Q: The target is the major tropism determinant N-terminal domain-containing protein, possibly just one domain of it: MATGTMKWFRQGLMDLGNKIHDLDGDDWRMGIVTTATVPAIDTPAPHWAGTGTTNFFSNQVGTGGTSYTGPVVLTTETWQLMTGGAEMLAAKVSLAQDGSGFTTGAYGIIYNNTDANKRAIGWVEIDSGGAASLVAGPVEIRWNGVDGTGRMFSLVQS

The starting design is a 66-residue minibinder: SNLFEEMKKEILKIIDGMIAKVAKMLMGVEKEQRENGPTEETDMKVASLSARLKDLKKLRKIVRNL

Predicted complex (target, then binder):
């Protein structure tokens, strides 16, 4: 069970300003990785499986089961005003327990699948020890702790 | 008006259901390709489902901004 908000790659903020991302129109995915590639604010040119410096796909968790078969499609993306800024909402990611599923999940990488280079905008920590396991039980990513559609991130006036 | 906003919410709910169904089908075909390699048939399915997903998300954005 992961709860919280998306952390930003600083390159993701740059890409937003360069009109790379249509936040509630593009095909956003979450790919799950091990600790072999640890995301950070300064991760250079982060991308899932395209052209860039930091490729997250190479360290994807196992996809051999039926629950996590590769990056999940995010749904209910909503880019809207909020008090003091704007917010990005999405439905939680919910992966059922699976005896053949991954056992080494660490981070969810949020990337733009519509973009030819599959640029990543940010990440969420699932288990920094790399022990999130579909074998042990279901894995859920609840944005801002919400069981449903919750806030992935906000941009607020400073 | 409140009636307009309630109709808008119901339309969005329908669109969200359609997106969820298409996303599930798309991920299923992508899984098949990862396990068995891409074929002409599965490439066509991915292209079709990807286009439907994109169109539905675009429609959702349009309806939200009415």
């Amino acid at each position: 069970m992961a709860t919280g908000t998306m952390k930003w790659f600083r390159q993701g903020l740059m890409d937003l300003g360069n009109k790379i991302h249509d936040l509630d129109g593009d095909d956003w995915r979450m790919g799950i990785v091990t600790t072999a590639t640890v995301p950070a604010i300064d991760t250079p040119a982060p991308h899932w499986a395209g052209t860039g410096t930091t490729n997250f796909f190479s360290n994807q968790v196992g996809t051999g089961g039926t629950s996590y078969t590769g990056p999940v499609v995010l749904t209910t993306e909503t880019w809207q005003l909020m008090t003091g800024g704007a917010e990005m909402l999405a439905a939680k990611v919910s992966l059922a327990q699976d005896g053949s599923g991954f056992t080494t999940g660490a981070y969810g990488i949020i990337y733009n699948n519509t973009d030819a280079n599959k640029r990543a905008i940010g990440w969420v920590e699932i288990d920094s020890g790399g022990a999130a396991s579909l074998v042990a039980g279901p894995v859920e990513i609840r944005w801002n702790g919400v069981d449903g559609t919750g806030r992935m991130f906000s941009l607020v006036q400073s | 008006s409140n009636l307009f906003e309630e109709m808008k919410k119901e339309i969005l709910k329908i669109i969200d259901g359609m997106i969820a169904k298409v996303a599930k089908m798309l991920m299923g075909v992508e899984k098949e390709q990862r396990e068995n390699g891409p074929t002409e048939e599965t490439d066509m399915k991915v292209a079709s489902l990807s286009a439907r997903l994109k169109d539905l998300k675009k429609l959702r954005k349009i309806v939200r901004n009415l």

Where do they meet?

A: The binder lays two helices across a site made mostly of loops. Its first helix meets the target's Thr69, Val72, Val73, Thr75 and Arg29, while its second offers lysines and arginines to the target's acidic Asp22, Asp24 and Glu77. All structures and binding effects here come from computation, not measurement.

Q: The first trial is L26Q. The binder's Leu26, in the first helix, only grazes the target's Arg29. What happens?

A: Computed binding goes down sharply, and the binder has no reliable placement. So slight a contact hardly explains that; perhaps leucine supports the packing between the helices in a way polar glutamine cannot.

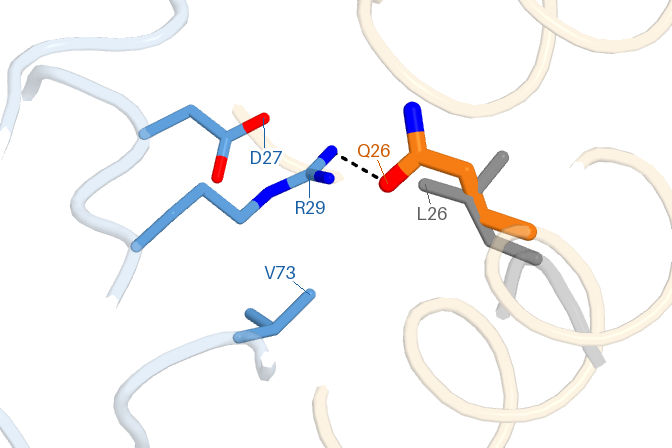
L26Q near the target's Asp27, Arg29 and Val73, with the old side chain gray, the new one orange and target residues blue. Each close-up shows one of several predicted models, with close polar atoms joined by dashes; the text goes by what most predictions agree on, which may be fewer bonds.

Q: What about A23G, where the first helix's Ala23 rests against the target's Val73?

A: It ranks about level with the start. Glycine hardly reaches Val73, so the alanine methyl seems to contribute little. Ala23 stays.

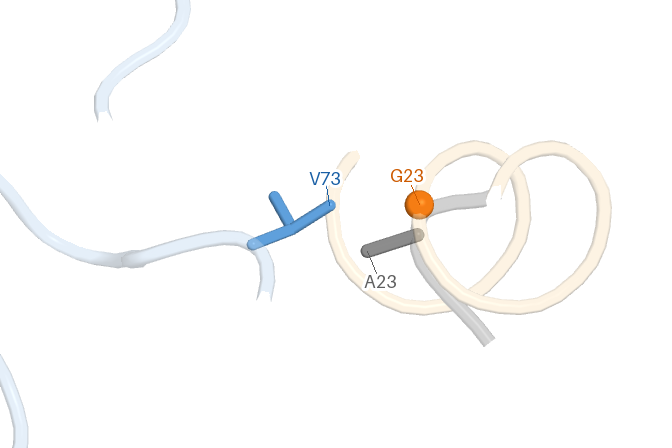
A23G beside the target's Val73.

Q: In the second helix, Lys57 packs against the target's Gly25, hydrogen-bonds to its Leu74 backbone and forms a salt bridge with its Glu77. How does K57H fare?

A: It is a far poorer predicted binder, with no dependable pose. Histidine is shorter and mostly uncharged, so it probably cannot serve both the backbone and the acid.

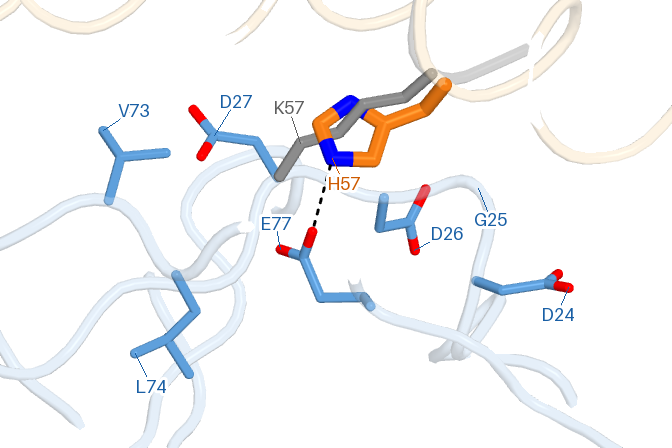
K57H among target residues including Gly25, Leu74 and Glu77.

Q: Next come K61T and R64L together. Lys61 forms salt bridges with the target's Asp22 and Asp24. Arg64 pairs with Asp24 too, lies against the target's Thr78 and bonds to its Trp79 backbone.

A: The design ranks lower, and its position is uncertain. Removing positive charge beside an acidic loop is a plausible cause, though the two edits cannot be separated.

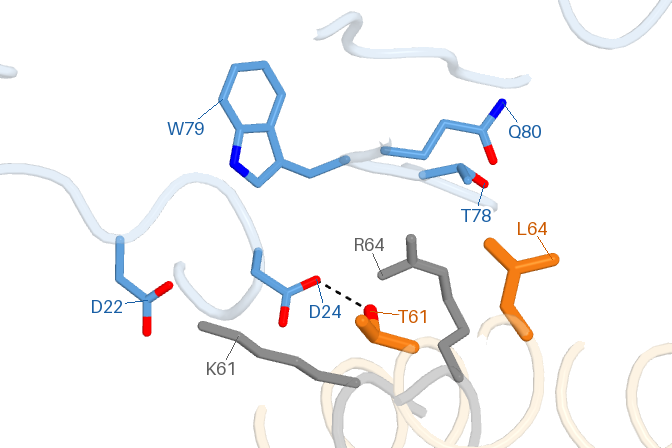
K61T and R64L near the target's Asp22, Asp24, Thr78 and Trp79.

Q: And K57R with R60L? Lys57 holds the target's Leu74 backbone and Glu77, while Arg60 lies on the target's Thr76 and hydrogen-bonds to its Glu77 backbone and Thr78.

A: Computed binding goes down, and no convincing pose emerges. Arginine keeps the charge at 57 in a different shape, and leucine cannot make Arg60's hydrogen bonds. Either might matter.

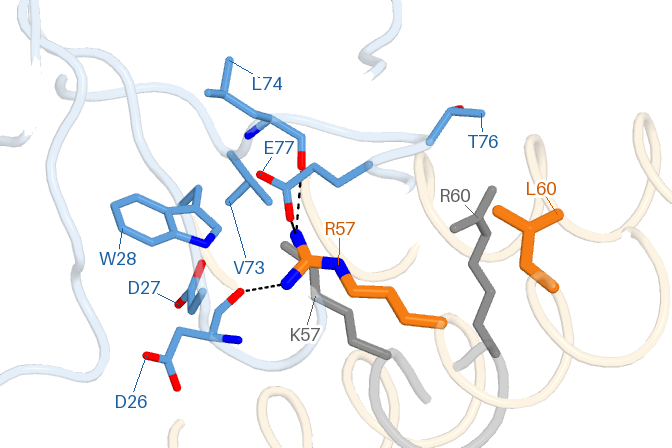
K57R and R60L near the target's Leu74, Thr76 and Glu77.

Q: What does R60L do alone, replacing the arginine that contacts the target's Thr76, Glu77 and Thr78?

A: This too is a poorer predicted binder than the start, again without a trustworthy placement. Leucine apparently gives up polar contacts without adding enough packing. Since this edit suffices for a drop, the effect of K57R remains unclear.

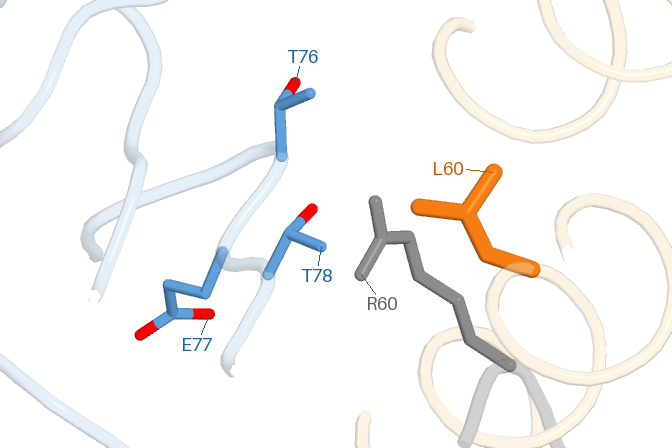
R60L beside the target's Thr76, Glu77 and Thr78.

Q: Suppose that same arginine, on the target's Thr76 to Thr78, becomes tryptophan: R60W.

A: Computed binding goes up, making this the running best. Trp60 packs against Thr76 without arginine's hydrogen bonds; its broad ring probably covers that surface better than leucine can. Elsewhere, the binder's Lys31 and Lys61 gain bonds to the backbones of the target's Thr63 and Asp24, respectively. The salt bridges from Lys61 to Asp22 and from Arg64 to Asp24 disappear.

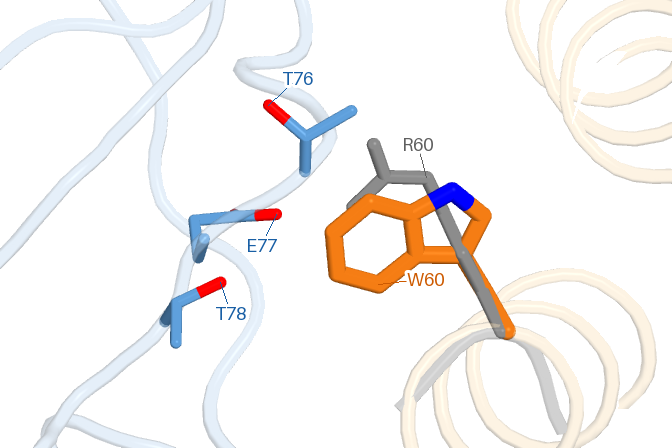
R60W near the target's Thr76, Glu77 and Thr78, with the old binder laid onto the new pose.

Q: With Trp60 kept, what do D16E and D55A do? Asp16, in the first helix, just brushes the target's Thr76, and Asp55, in the second, has no stable target contact.

A: The pair ranks higher, and both edits join the running best. The longer Glu16 packs against Thr76, while Ala55 stays out of contact. Extra reach may help, as may alanine's greater preference for helices, but neither edit can take the credit alone.

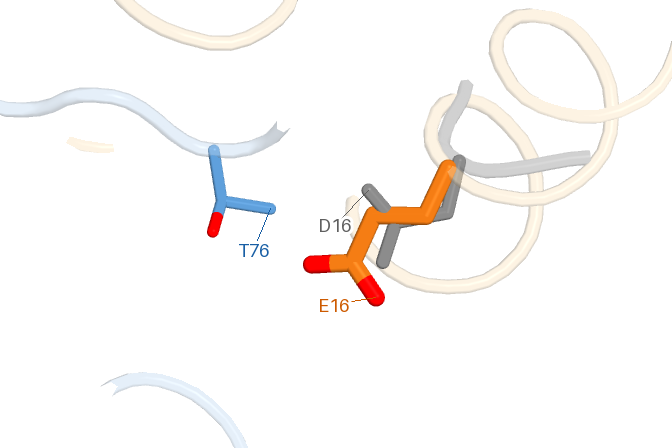
D16E beside the target's Thr76.

Q: K9A and E10K change first-helix residues that make no lasting contact with the target. What follows?

A: Computed binding is essentially unchanged. Neither new residue engages the target, which likely explains it, and neither is kept.

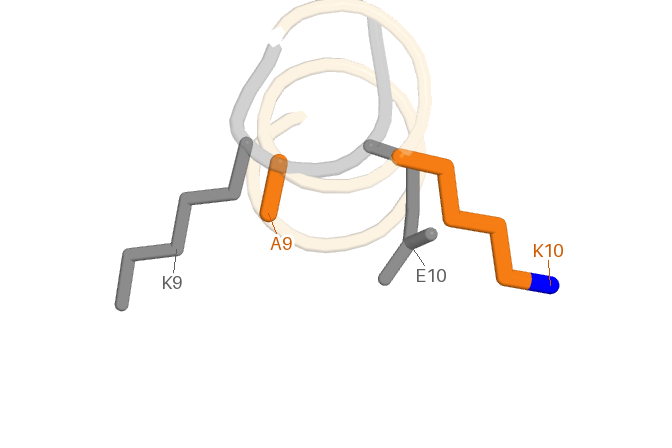
K9A and E10K, with no target residue close enough to draw.

Q: How about I19A? The first helix's Ile19 sits against the target's Thr75.

A: It ranks below the running best. Ala19 loses that contact, although the binder's Lys57 now packs against the target's Glu77. Isoleucine's bulk is probably needed to reach the threonine.

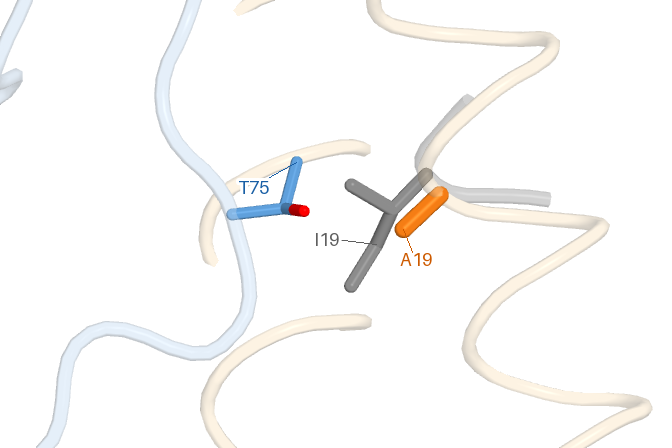
I19A beside the target's Thr75.

Q: E35D shortens a first-helix glutamate that has no regular contact with the target. Any effect?

A: The ranking hardly moves, so Glu35 stays. Aspartate keeps the charge and likewise engages nothing on the target.

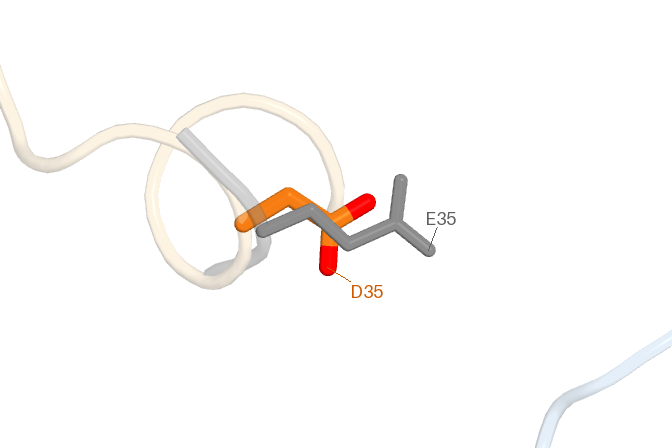
E35D, with no target residue near enough to show.

Q: W60R puts arginine back where tryptophan covers the target's Thr76. How does that compare?

A: Computed binding goes down steeply, and the pose shifts. Arg60 now bonds to the target's Asp24 backbone and forms a salt bridge with its Glu77. However, the binder's Ile19 leaves Thr75, Lys61 loses its bond to the Asp24 backbone, and Arg64 loses one to the target's Gln80. The binder's Glu16 gains a bond to the Thr76 backbone but comes near Glu77, a like charge. Tryptophan seems to seat the whole interface in a way the new polar contacts cannot match.

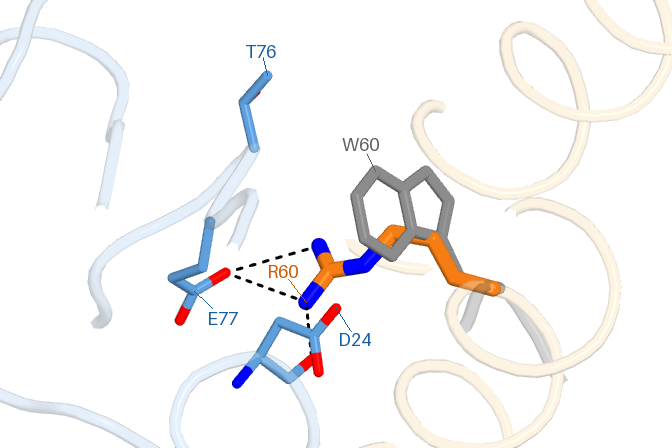
W60R near the target's Asp24, Thr76 and Glu77, with the old binder laid onto the new pose.

Q: What about K9A by itself, given that Lys9 has no persistent target contact?

A: It is about as good a predicted binder as the running best, and is not adopted. Ala9 makes no contact either, so the interface seems indifferent.

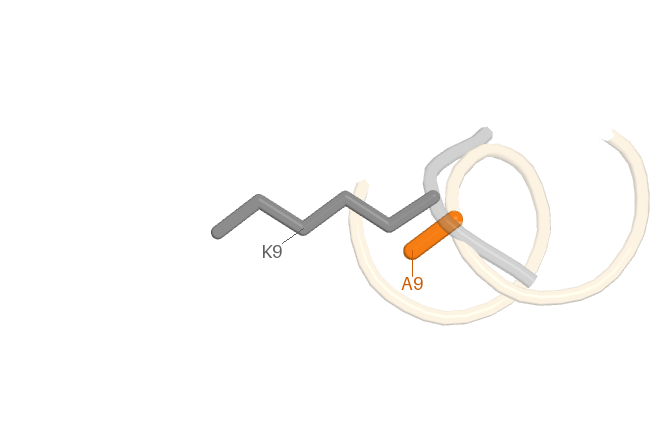
K9A, with no target residue close enough to draw.

Q: Now A23G comes with R64S. Ala23 touches the target's Val73, and Arg64 hydrogen-bonds to its Gln80.

A: The result ranks far lower. Gly23 scarcely meets Val73, and Ser64 has no stable contact. A23G made little difference in the starting design, which casts suspicion on the short, uncharged serine, but the combination could be responsible.

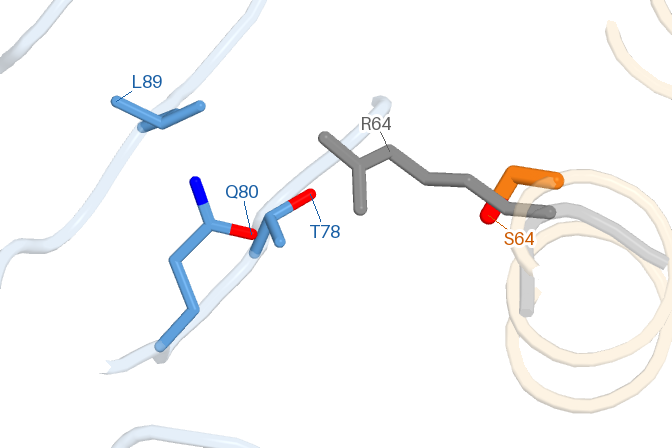
R64S near the target's Thr78, Gln80 and Leu89.

Q: What does K21Q do? Lys21, in the first helix, does not engage the target.

A: Computed binding holds about steady. Gln21 is also out of contact, so this charge appears dispensable. The running best is unchanged.

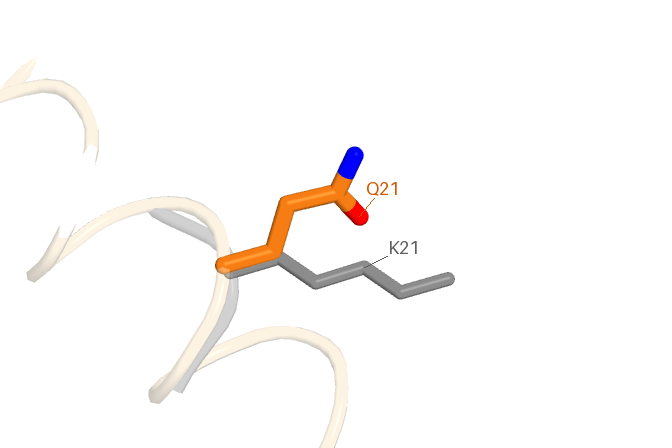
K21Q, with no target residue near enough to show.

Q: The first helix's Lys31 bonds to the target's Thr63 backbone and lies along its Thr69. What comes of K31N?

A: That makes a poorer predicted binder. Asn31 hydrogen-bonds to Thr69's backbone and side chain but misses Thr63. The binder's Met27 also leaves the target's Val72, and its Glu30 approaches the target's similarly charged Asp27. The shorter side chain may draw the helix into a less favorable fit.

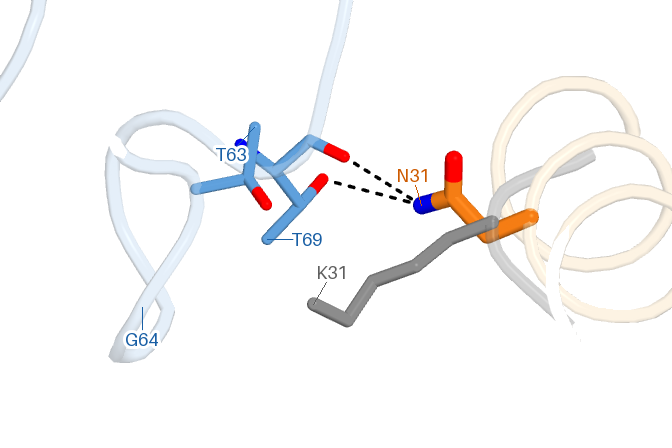
K31N near the target's Thr63, Gly64 and Thr69.

Q: And I19A combined with E41L? Ile19 packs against the target's Thr75, while Glu41, in the second helix, has no consistent target contact.

A: Computed binding goes down a long way. Ala19 again loses Thr75, and Lys57 again packs against the target's Glu77. The fall exceeds that for I19A alone, suggesting that E41L adds a cost here, but Leu41 makes no steady contact that would explain it.

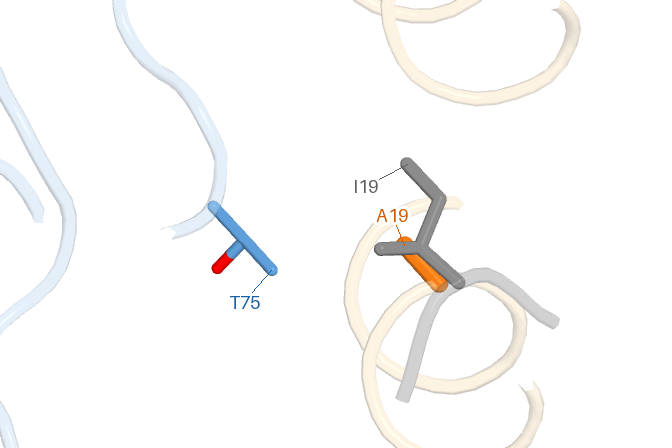
I19A beside the target's Thr75.

Q: How does R64K fare, replacing the arginine bonded to the target's Gln80?

A: It ranks about the same, and Arg64 is retained. Lys64 has no lasting contact, so the Gln80 bond looks optional. Length or positive charge may matter more, which would fit the drops for the pairs containing leucine or serine here.

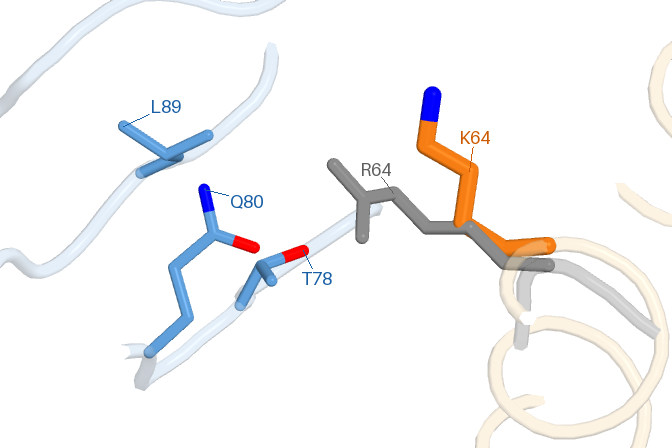
R64K near the target's Thr78, Gln80 and Leu89.

Q: What about K31F with K54E? Lys31 contacts the target's Thr63 backbone and Thr69, and Lys54, in the second helix, skims the target's Gly25.

A: The pair ranks lower. Phe31 keeps the packing on Thr69 but, like asparagine, lacks the Thr63 bond. Glu54 loses touch with Gly25 and adds negative charge near an acidic loop. Either edit could account for the drop.

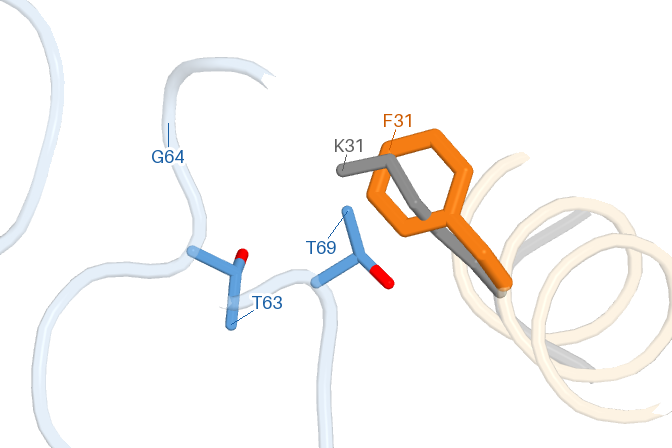
K31F near the target's Thr63, Gly64 and Thr69.

Q: Which design is best overall?

A: The one carrying D16E, D55A and R60W. It is a far better predicted binder than the start, with a confidently modelled interface.

Its sequence is: SNLFEEMKKEILKIIEGMIAKVAKMLMGVEKEQRENGPTEETDMKVASLSARLKALKKLWKIVRNL

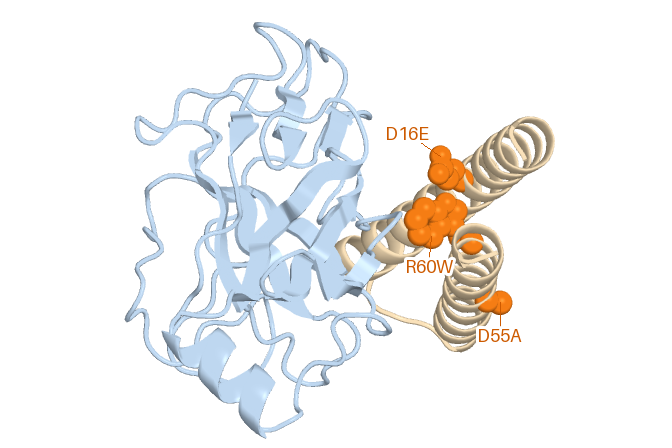
The final complex, with the target pale blue, the binder pale orange and side chains that differ from the start as orange spheres.

Q: What does this target want from a binder?

A: The predictions favor packing along the target's Val72 to Thr76, flanked by long, positively charged side chains. The clearest preferences are a broad aromatic at binder position 60, over Thr76, and a bulky hydrophobic residue at 19, against Thr75. Lysine suits 57, reaching the target's Leu74 backbone and Glu77, and 31, reaching its Thr63 backbone. Position 64 accepts arginine or lysine.

The binder's Glu16 on Thr76 and Lys61 on Asp24 belong to the favored interface, though neither is isolated by a trial. Its Met27 on the valines, Glu30 paired with the target's Arg29 and Arg34 on the Thr69 backbone are present but never edited.

The predictions argue against glutamine at 26, histidine at 57, leucine or arginine in place of Trp60, and shortening 19 or 31. More tentatively, they discourage removing positive charge near the target's acidic loop. Edits away from the interface mostly change little, though a position without contacts is not always free to vary.